# Shaping a minibinder against aconitate hydratase

The target is aconitate hydratase from Lysinibacillus, possibly just one domain of it: MINGEARSVLHEFIKLDMAIRSLQQDYSSLEKLKMSKIYINIVEGLLKSIRKDFHDKRRVLIKKNIAVVKWVKIDEYFSDVVIKTAGEDAVLRYANQALKTQVEELINSRLNK

The starting binder has 91 residues: SMSVQELFKEVEELLKELKELIEKIQARGKPTEKEKKRLYEISMRIAEILKELERRAKGEKERVKRLKEEFKAYLKALPYINPAYDVPKGQ

The two are predicted to dock like this:
Amino acid sequence: MINGEARSVLHEFIKLDMAIRSLQQDYSSLEKLKMSKIYINIVEGLLKSIRKDFHDKRRVLIKKNIAVVKWVKIDEYFSDVVIKTAGEDAVLRYANQALKTQVEELINSRLNK
Amino acid sequence: SMSVQELFKEVEELLKELKELIEKIQARGKPTEKEKKRLYEISMRIAEILKELERRAKGEKERVKRLKEEFKAYLKALPYINPAYDVPKGQ
């Protein structure tokens, strides 16, 4: 079982990772739009900020000997994150819709700064 | 072994319990460990039943769709209570 502080850092890392992946997936599509320069500048600014925080959280997890091994989509409701630790390995089950909502909030909060 | 109608009854009861548990936890601010365990159990059973109903209750597609939408709406509330479940060993 992953304890409270480490668990909190892990949750933030997972959200940041998913935000990066989502923005990267949209990037090439945005390049083809008429106002592509504007969209790309926004996405690049978001990615710069989010990547900084991602690497900060990753460094903390490395010091704690915690690594995300893989993501496994179980069904339309849930996904599993396989975690390796210095002790026992763990599996965390996330609600897909809930995680998506939190990632959207993370990205939106960076736009509003 | 359960009929389609028994499955509808059970999932509707579990959705009601899930809603009430979420509301109770939101009013208090955080879940107890017992409540986290019950949230996990209810959520897994609801997902199991909805998958079964989707396969067996094809004449009731709209009813199943509404139940799935209700479940997803409740699942959106969970990260503010408990962002992830610990999966027990052997599952």

The site has three parts. The binder's second and third helices cover target Asp75 to Phe78, where two acidic residues precede two aromatic ones. The third helix also meets a target helix carrying Gln97 to Glu105. Finally, a short binder strand and the following loop pair with the backbone of target Val91 and Arg93.

All structures here are computer models, and every effect on binding is predicted from them rather than measured. Each design modifies the baseline, the best design so far. Residues belong to the binder unless identified as the target's.

## 1. Positions 44, 47 and 84

The first design changes Met44 to Leu, Ala47 to Gln and Ala84 to Ile. Met44 rests on target Phe78 and Arg93, and Ala47 on target Tyr77. Ala84 touches target Tyr94 and hydrogen-bonds through its backbone to target Arg7.

The predicted effect is negative, so the starting binder remains the baseline. Gln47 hydrogen-bonds to target Asp75 and Ile84 lies against target Phe78 and Arg93, but Leu44 only grazes that arginine. Losing the original packing may outweigh the gains, though no single change can be blamed.

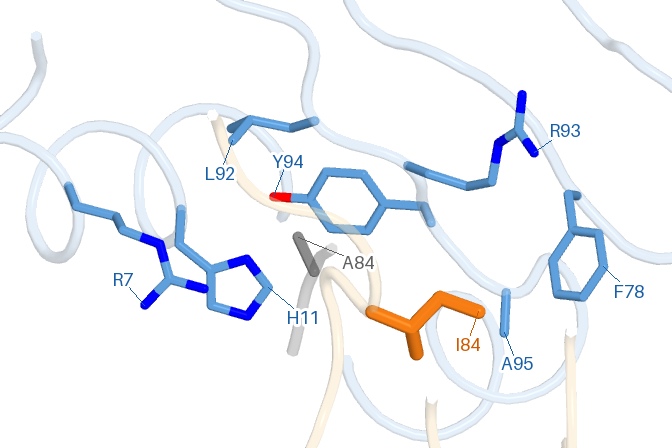
Ala84 to Ile near target Phe78, Arg93 and Tyr94, with the old side chain gray, the new one orange and target residues blue. Throughout, dashed lines are the polar contacts of just the one model drawn; the text follows the consensus of the predictions, so the two can differ.

## 2. Positions 51, 72 and 87

Next come Lys51 to Arg, Lys72 to Asn and Val87 to Tyr. The lysines form salt bridges with target Asp75 and Glu76, respectively. Val87 pairs with the backbone of target Val91 and nestles against target Val91 and Arg93.

This combination is predicted to destabilize the complex and is dropped. Both salt bridges disappear, although Asn72 still touches target Tyr77, and Tyr87 finds no lasting partner. The cost probably reflects losses in two separate patches.

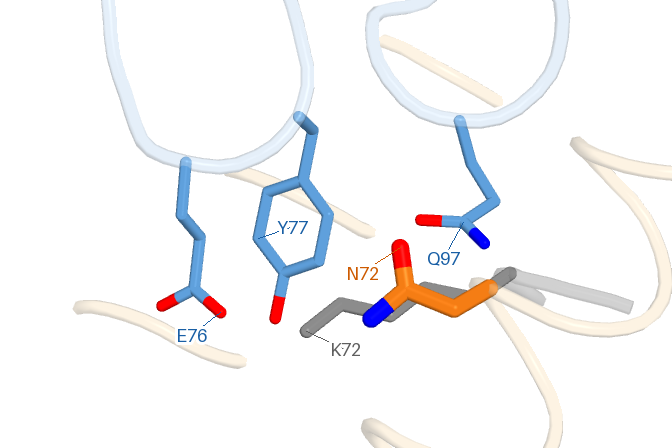
Lys72 to Asn beside target Glu76 and Tyr77.

## 3. Positions 54, 86 and 87

Here the changes are Glu54 to Ala, Asp86 to Val and Val87 to Leu. Glu54 sits near the like charge of target Glu76, Asp86 forms a salt bridge with target Arg7, and Val87 contacts target Val91 and Arg93.

The set is predicted to be tolerated, without gain, and the baseline stands. Leu87 preserves valine's contacts, while Val86 trades the salt bridge for packing against target Leu92. That packing and the relief of repulsion at position 54 may offset the loss.

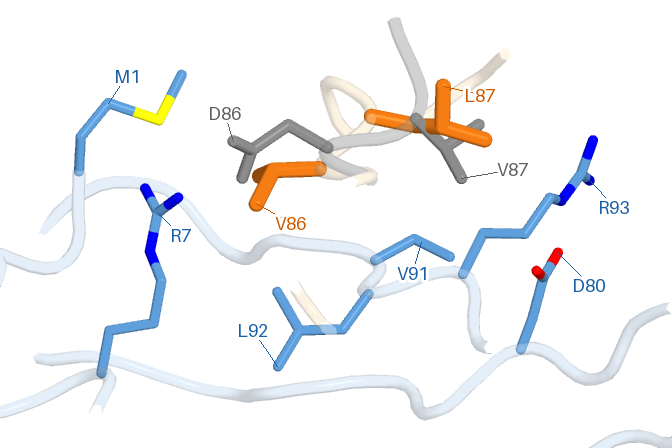
Val87 to Leu and Asp86 to Val, with target Arg7, Val91, Leu92 and Arg93.

## 4. Position 47

This design changes only Ala47 to Leu, where the second helix meets target Tyr77.

It is predicted to be severely damaging and is discarded. No reliable binding pose emerges, so there are no new contacts to inspect. Plausibly, the helix approaches the target too closely here to accommodate leucine's branched bulk.

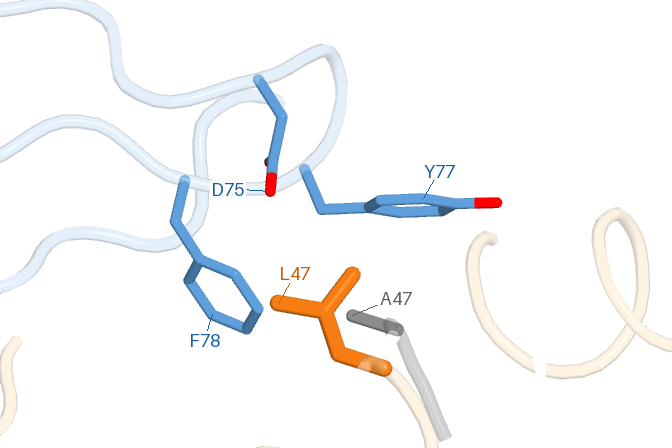
Ala47 to Leu near target Asp75, Tyr77 and Phe78.

## 5. Position 85

Changing Tyr85 to Phe removes a hydroxyl from the binder's strand. The tyrosine leans on target Arg93 and pairs with its backbone.

The change is predicted to boost binding, and Phe85 enters the baseline. Backbone pairing persists, the packing against the arginine is lost, and Asp86 now touches target Met1. These contacts do not readily explain the gain; perhaps the hydroxyl is partly shielded from water without a compensating hydrogen bond.

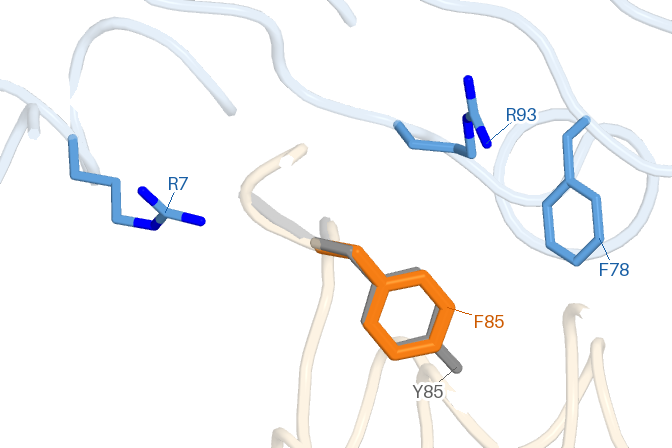
Tyr85 to Phe among target Arg7, Phe78 and Arg93.

## 6. Position 68

On the third helix, Lys68 to Leu replaces a residue that forms a salt bridge with target Glu76 and touches target Tyr77.

The predicted effect is neutral, so lysine stays. Leu68 keeps the tyrosine contact, but both its position and Lys72 lose their salt bridges. These may contribute little, as is common for charge pairs that compete with water.

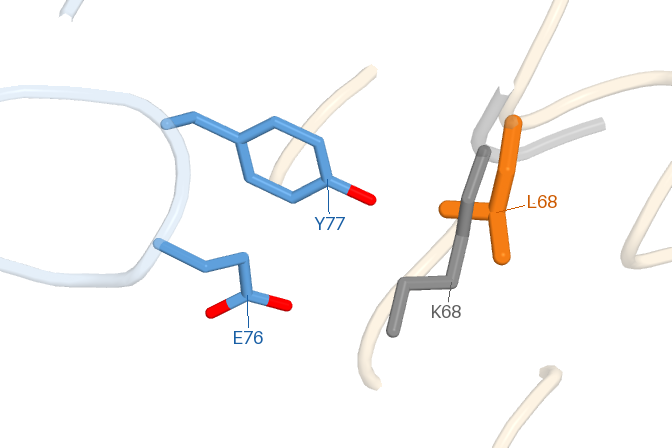
Lys68 to Leu beside target Glu76 and Tyr77.

## 7. Positions 43, 80 and 86

This design combines Ser43 to Leu, Tyr80 to Asp and Asp86 to Glu. Ser43 skims target Phe78, Tyr80 hydrogen-bonds to target Glu105, and Asp86 engages target Arg7 and Met1.

Together they are expected neither to help nor to hurt, and none is kept. Leu43 remains at the fringe, Asp80 has no stable partner, and Glu86 makes only glancing contacts. Neither the lost hydrogen bond nor the lost salt bridge appears essential.

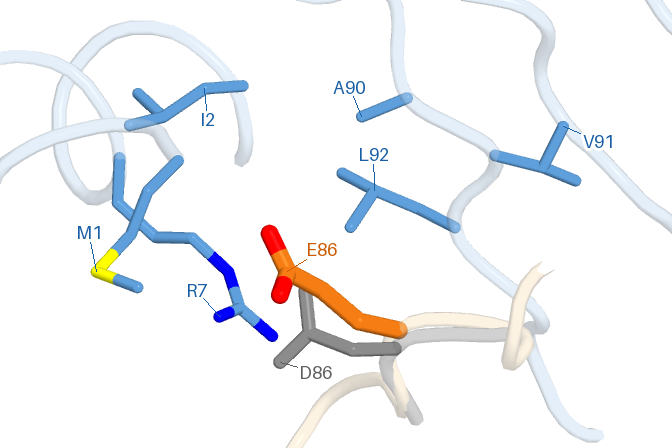
Asp86 to Glu near target Met1, Arg7 and Leu92.

## 8. Position 85

Phe85 to Thr puts a small, strand-favoring residue where phenylalanine pairs with the backbone of target Arg93.

Threonine is predicted to diminish binding, so Phe85 remains. The backbone hydrogen bond survives, which suggests that an aromatic ring adds something beyond strand pairing, perhaps by sheltering that bond from water.

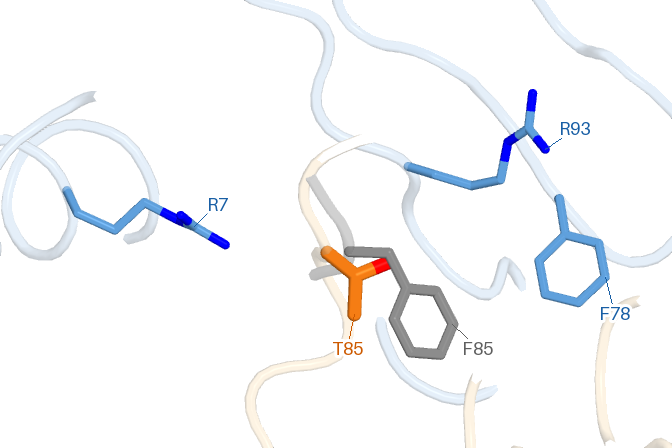
Phe85 to Thr, with target Arg7, Phe78 and Arg93.

## 9. Position 40

The next change is Tyr40 to Asp, on the second helix. The tyrosine makes only light contact with target Arg93.

The predicted effect is strongly negative, and the baseline keeps Tyr40. Despite its complementary charge, Asp40 makes no persistent target contact, and Phe71 loses touch with target Phe78. The contacts hardly account for so large a penalty; the ring may support neighboring interface residues.

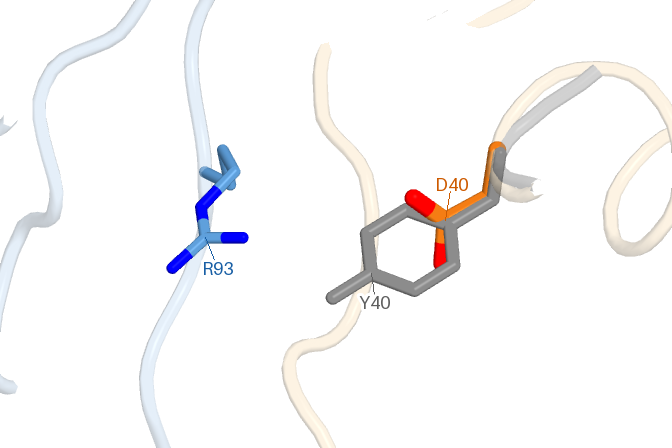
Tyr40 to Asp near target Arg93.

## 10. Positions 79, 85 and 87

Three changes come together: Pro79 to Gln, Phe85 to Trp and Val87 to Arg. Pro79 sits against target Ala98 and Gln102, while Phe85 and Val87 pair with the target strand at Arg93 and Val91.

The trio is predicted to stabilize the complex and becomes the baseline. Gln79 adds contact with target Thr101 and a backbone hydrogen bond to target Gln102. Trp85 reaches target Phe78, and Arg87 forms a salt bridge with target Asp80 despite lying near the positive target Arg93. Backbone pairing is preserved and now includes Pro83 with target Ala95. Longer reach on an intact strand pairing probably helps, but the individual contributions cannot be separated.

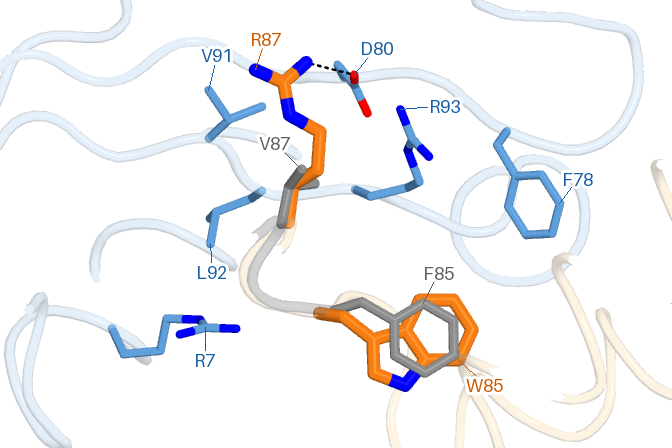
Val87 to Arg and Phe85 to Trp, with target Phe78, Asp80, Val91 and Arg93.

## 11. Positions 47, 79 and 87

Now the changes are Ala47 to Phe, Gln79 to His and Arg87 to Glu. Ala47 touches target Tyr77, Gln79 lies along the target helix, and Arg87 pairs with target Asp80.

This design is expected to hurt greatly and is set aside. Its placement on the target is too uncertain to assign contacts. Crowding at position 47 would agree with design 4, and Glu87 may also repel target Asp80.

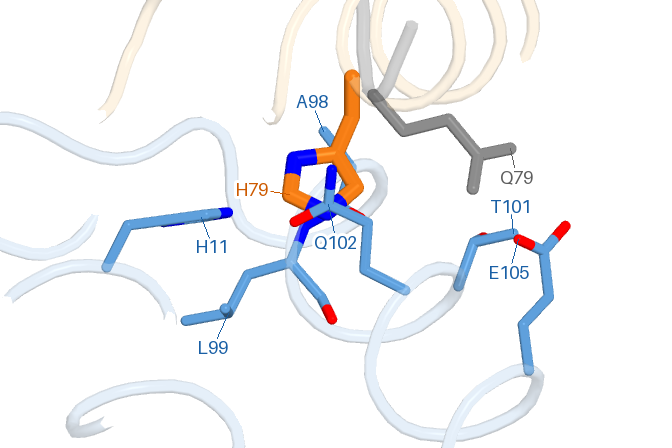
Gln79 to His, overlaid on the baseline pose near target Ala98, Thr101 and Gln102.

## 12. Positions 71, 75 and 83

This design changes Phe71 to Tyr, Leu75 to Ile and Pro83 to His. Phe71 and Leu75 both cover target Tyr77 and Phe78. Pro83 touches target His11 and pairs with the backbone of target Ala95.

Binding is predicted to diminish sharply, leaving the baseline unchanged. Tyr71 retains only target Tyr77, Ile75 loses both rings, and His83 keeps target His11 but not the backbone bond. The hydrophobic cluster seems sensitive to shape, although losing proline's rigidity could also matter.

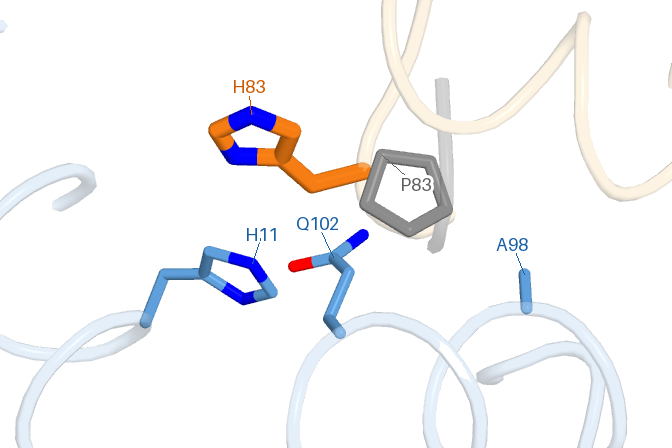
Pro83 to His near target His11, Ala98 and Gln102.

## 13. Position 43

Ser43 to Ala removes the hydroxyl from a residue that now rests against target Phe78.

Predicted binding is essentially unchanged, and serine is retained. Alanine touches the same ring, so the hydroxyl appears dispensable.

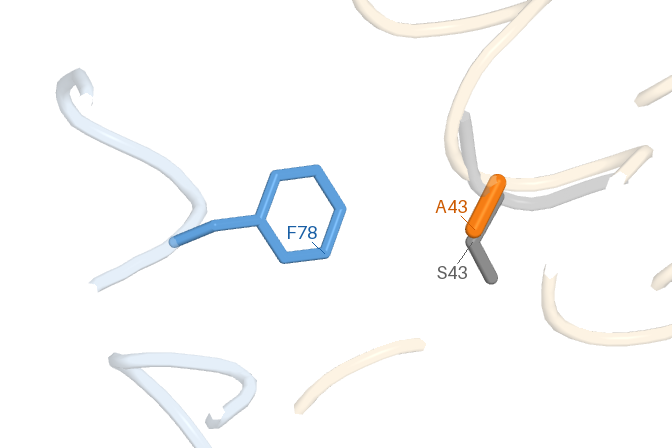
Ser43 to Ala beside target Phe78.

## 14. Positions 71, 75 and 87

Here Phe71 to Lys and Leu75 to Ile accompany Arg87 to Phe. The first two residues cover target Tyr77 and Phe78, and the arginine bridges to target Asp80.

The changes are predicted to be highly damaging and are not adopted. Modelling yields no dependable arrangement of the complex. A charge in the hydrophobic cluster is one likely cause, but Ile75, shared with design 12, and the removal of Arg87 may contribute.

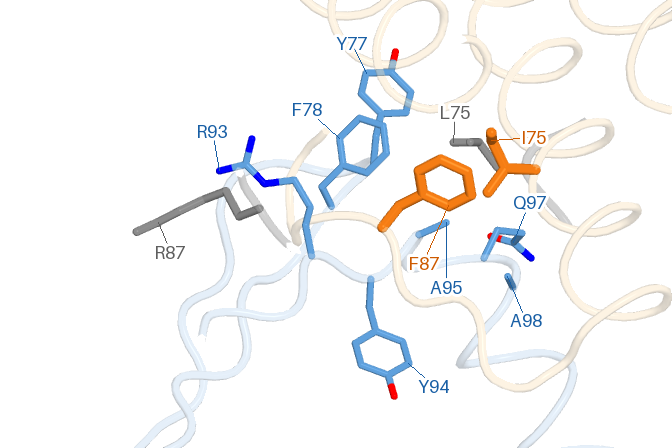
Leu75 to Ile and Arg87 to Phe, overlaid on the baseline pose with target Tyr77, Phe78 and Arg93.

## 15. Positions 47, 54 and 79

The changes are Ala47 to Lys, Glu54 to His and Gln79 to Ile. Ala47 meets target Tyr77, Glu54 neighbors target Glu76, and Gln79 contacts target Ala98, Thr101 and Gln102.

A large negative effect is predicted, so the baseline holds. The binder shifts, placing Lys47 against target Tyr39 and Ile42, and Ile79 against target Ile107, while His54 is unengaged. These new contacts come at the expense of the original ones, possibly because lysine does not fit where alanine did.

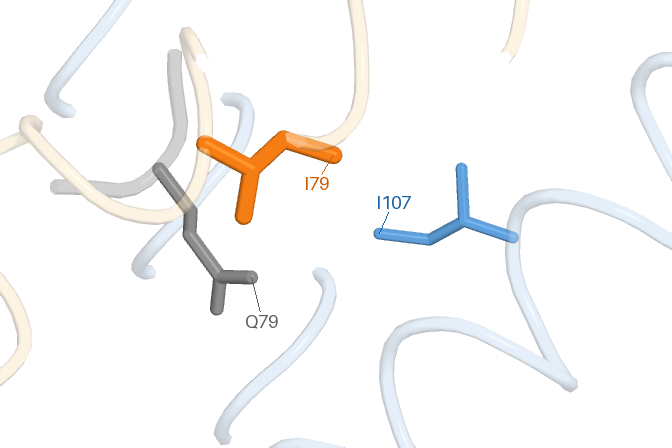
Gln79 to Ile near target Ile107, with the baseline binder overlaid on the new pose.

## 16. Positions 43, 54 and 80

This design makes Ser43 to Trp, Glu54 to Val and Tyr80 to Glu. Ser43 touches target Phe78, Glu54 lies near target Glu76, and Tyr80 hydrogen-bonds to target Glu105.

The combination is predicted to destabilize the complex substantially and is rejected. Trp43 reaches target Phe78 and Ala95, while Val54 and Glu80 lack stable partners. Phe71 loses target Phe78, and Lys72 loses target Glu76. Since designs 3 and 7 tolerate similar changes at positions 54 and 80, crowding by tryptophan is the likeliest explanation, though it is not tested alone.

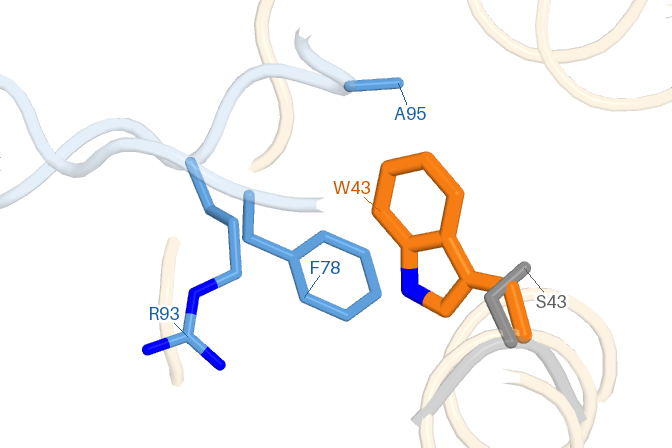
Ser43 to Trp among target Phe78, Arg93 and Ala95.

## What this target wants from a binder

The best overall is design 10: SMSVQELFKEVEELLKELKELIEKIQARGKPTEKEKKRLYEISMRIAEILKELERRAKGEKERVKRLKEEFKAYLKALQYINPAWDRPKGQ

It differs from the start by Pro79 to Gln, Tyr85 to Trp and Val87 to Arg. Together these are predicted to be strongly advantageous, and the interface is modelled with confidence.

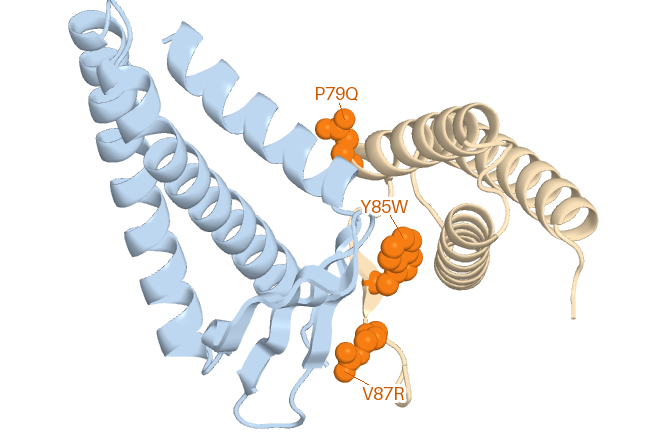
The final complex, with the target pale blue, the binder pale orange and side chains that differ from the start as orange spheres.

The predictions favor a closely fitted hydrophobic surface over target Tyr77 and Phe78, built from Met44, Ala47, Phe71 and Leu75. Position 47 does best small: every design that enlarges it fares worse, including leucine alone. Position 43 accepts serine or alanine, and leucine in one combination, while tyrosine is much preferred to aspartate at position 40.

They also favor intact backbone pairing with target Val91 and Arg93, with an aromatic residue at position 85. Valine, leucine and arginine at position 87 all preserve that pairing. The best combination joins Trp85 with Arg87 facing target Asp80 and Gln79 against the target helix.

The polar contacts at positions 68, 80 and 86 look more negotiable, as does the charge at 54. The things to avoid are bulk at 47 and aspartate at 40 and, on the less certain evidence of combined changes, tryptophan at 43, reshaping or charging the 71 and 75 pair, and aromatic or acidic residues at 87.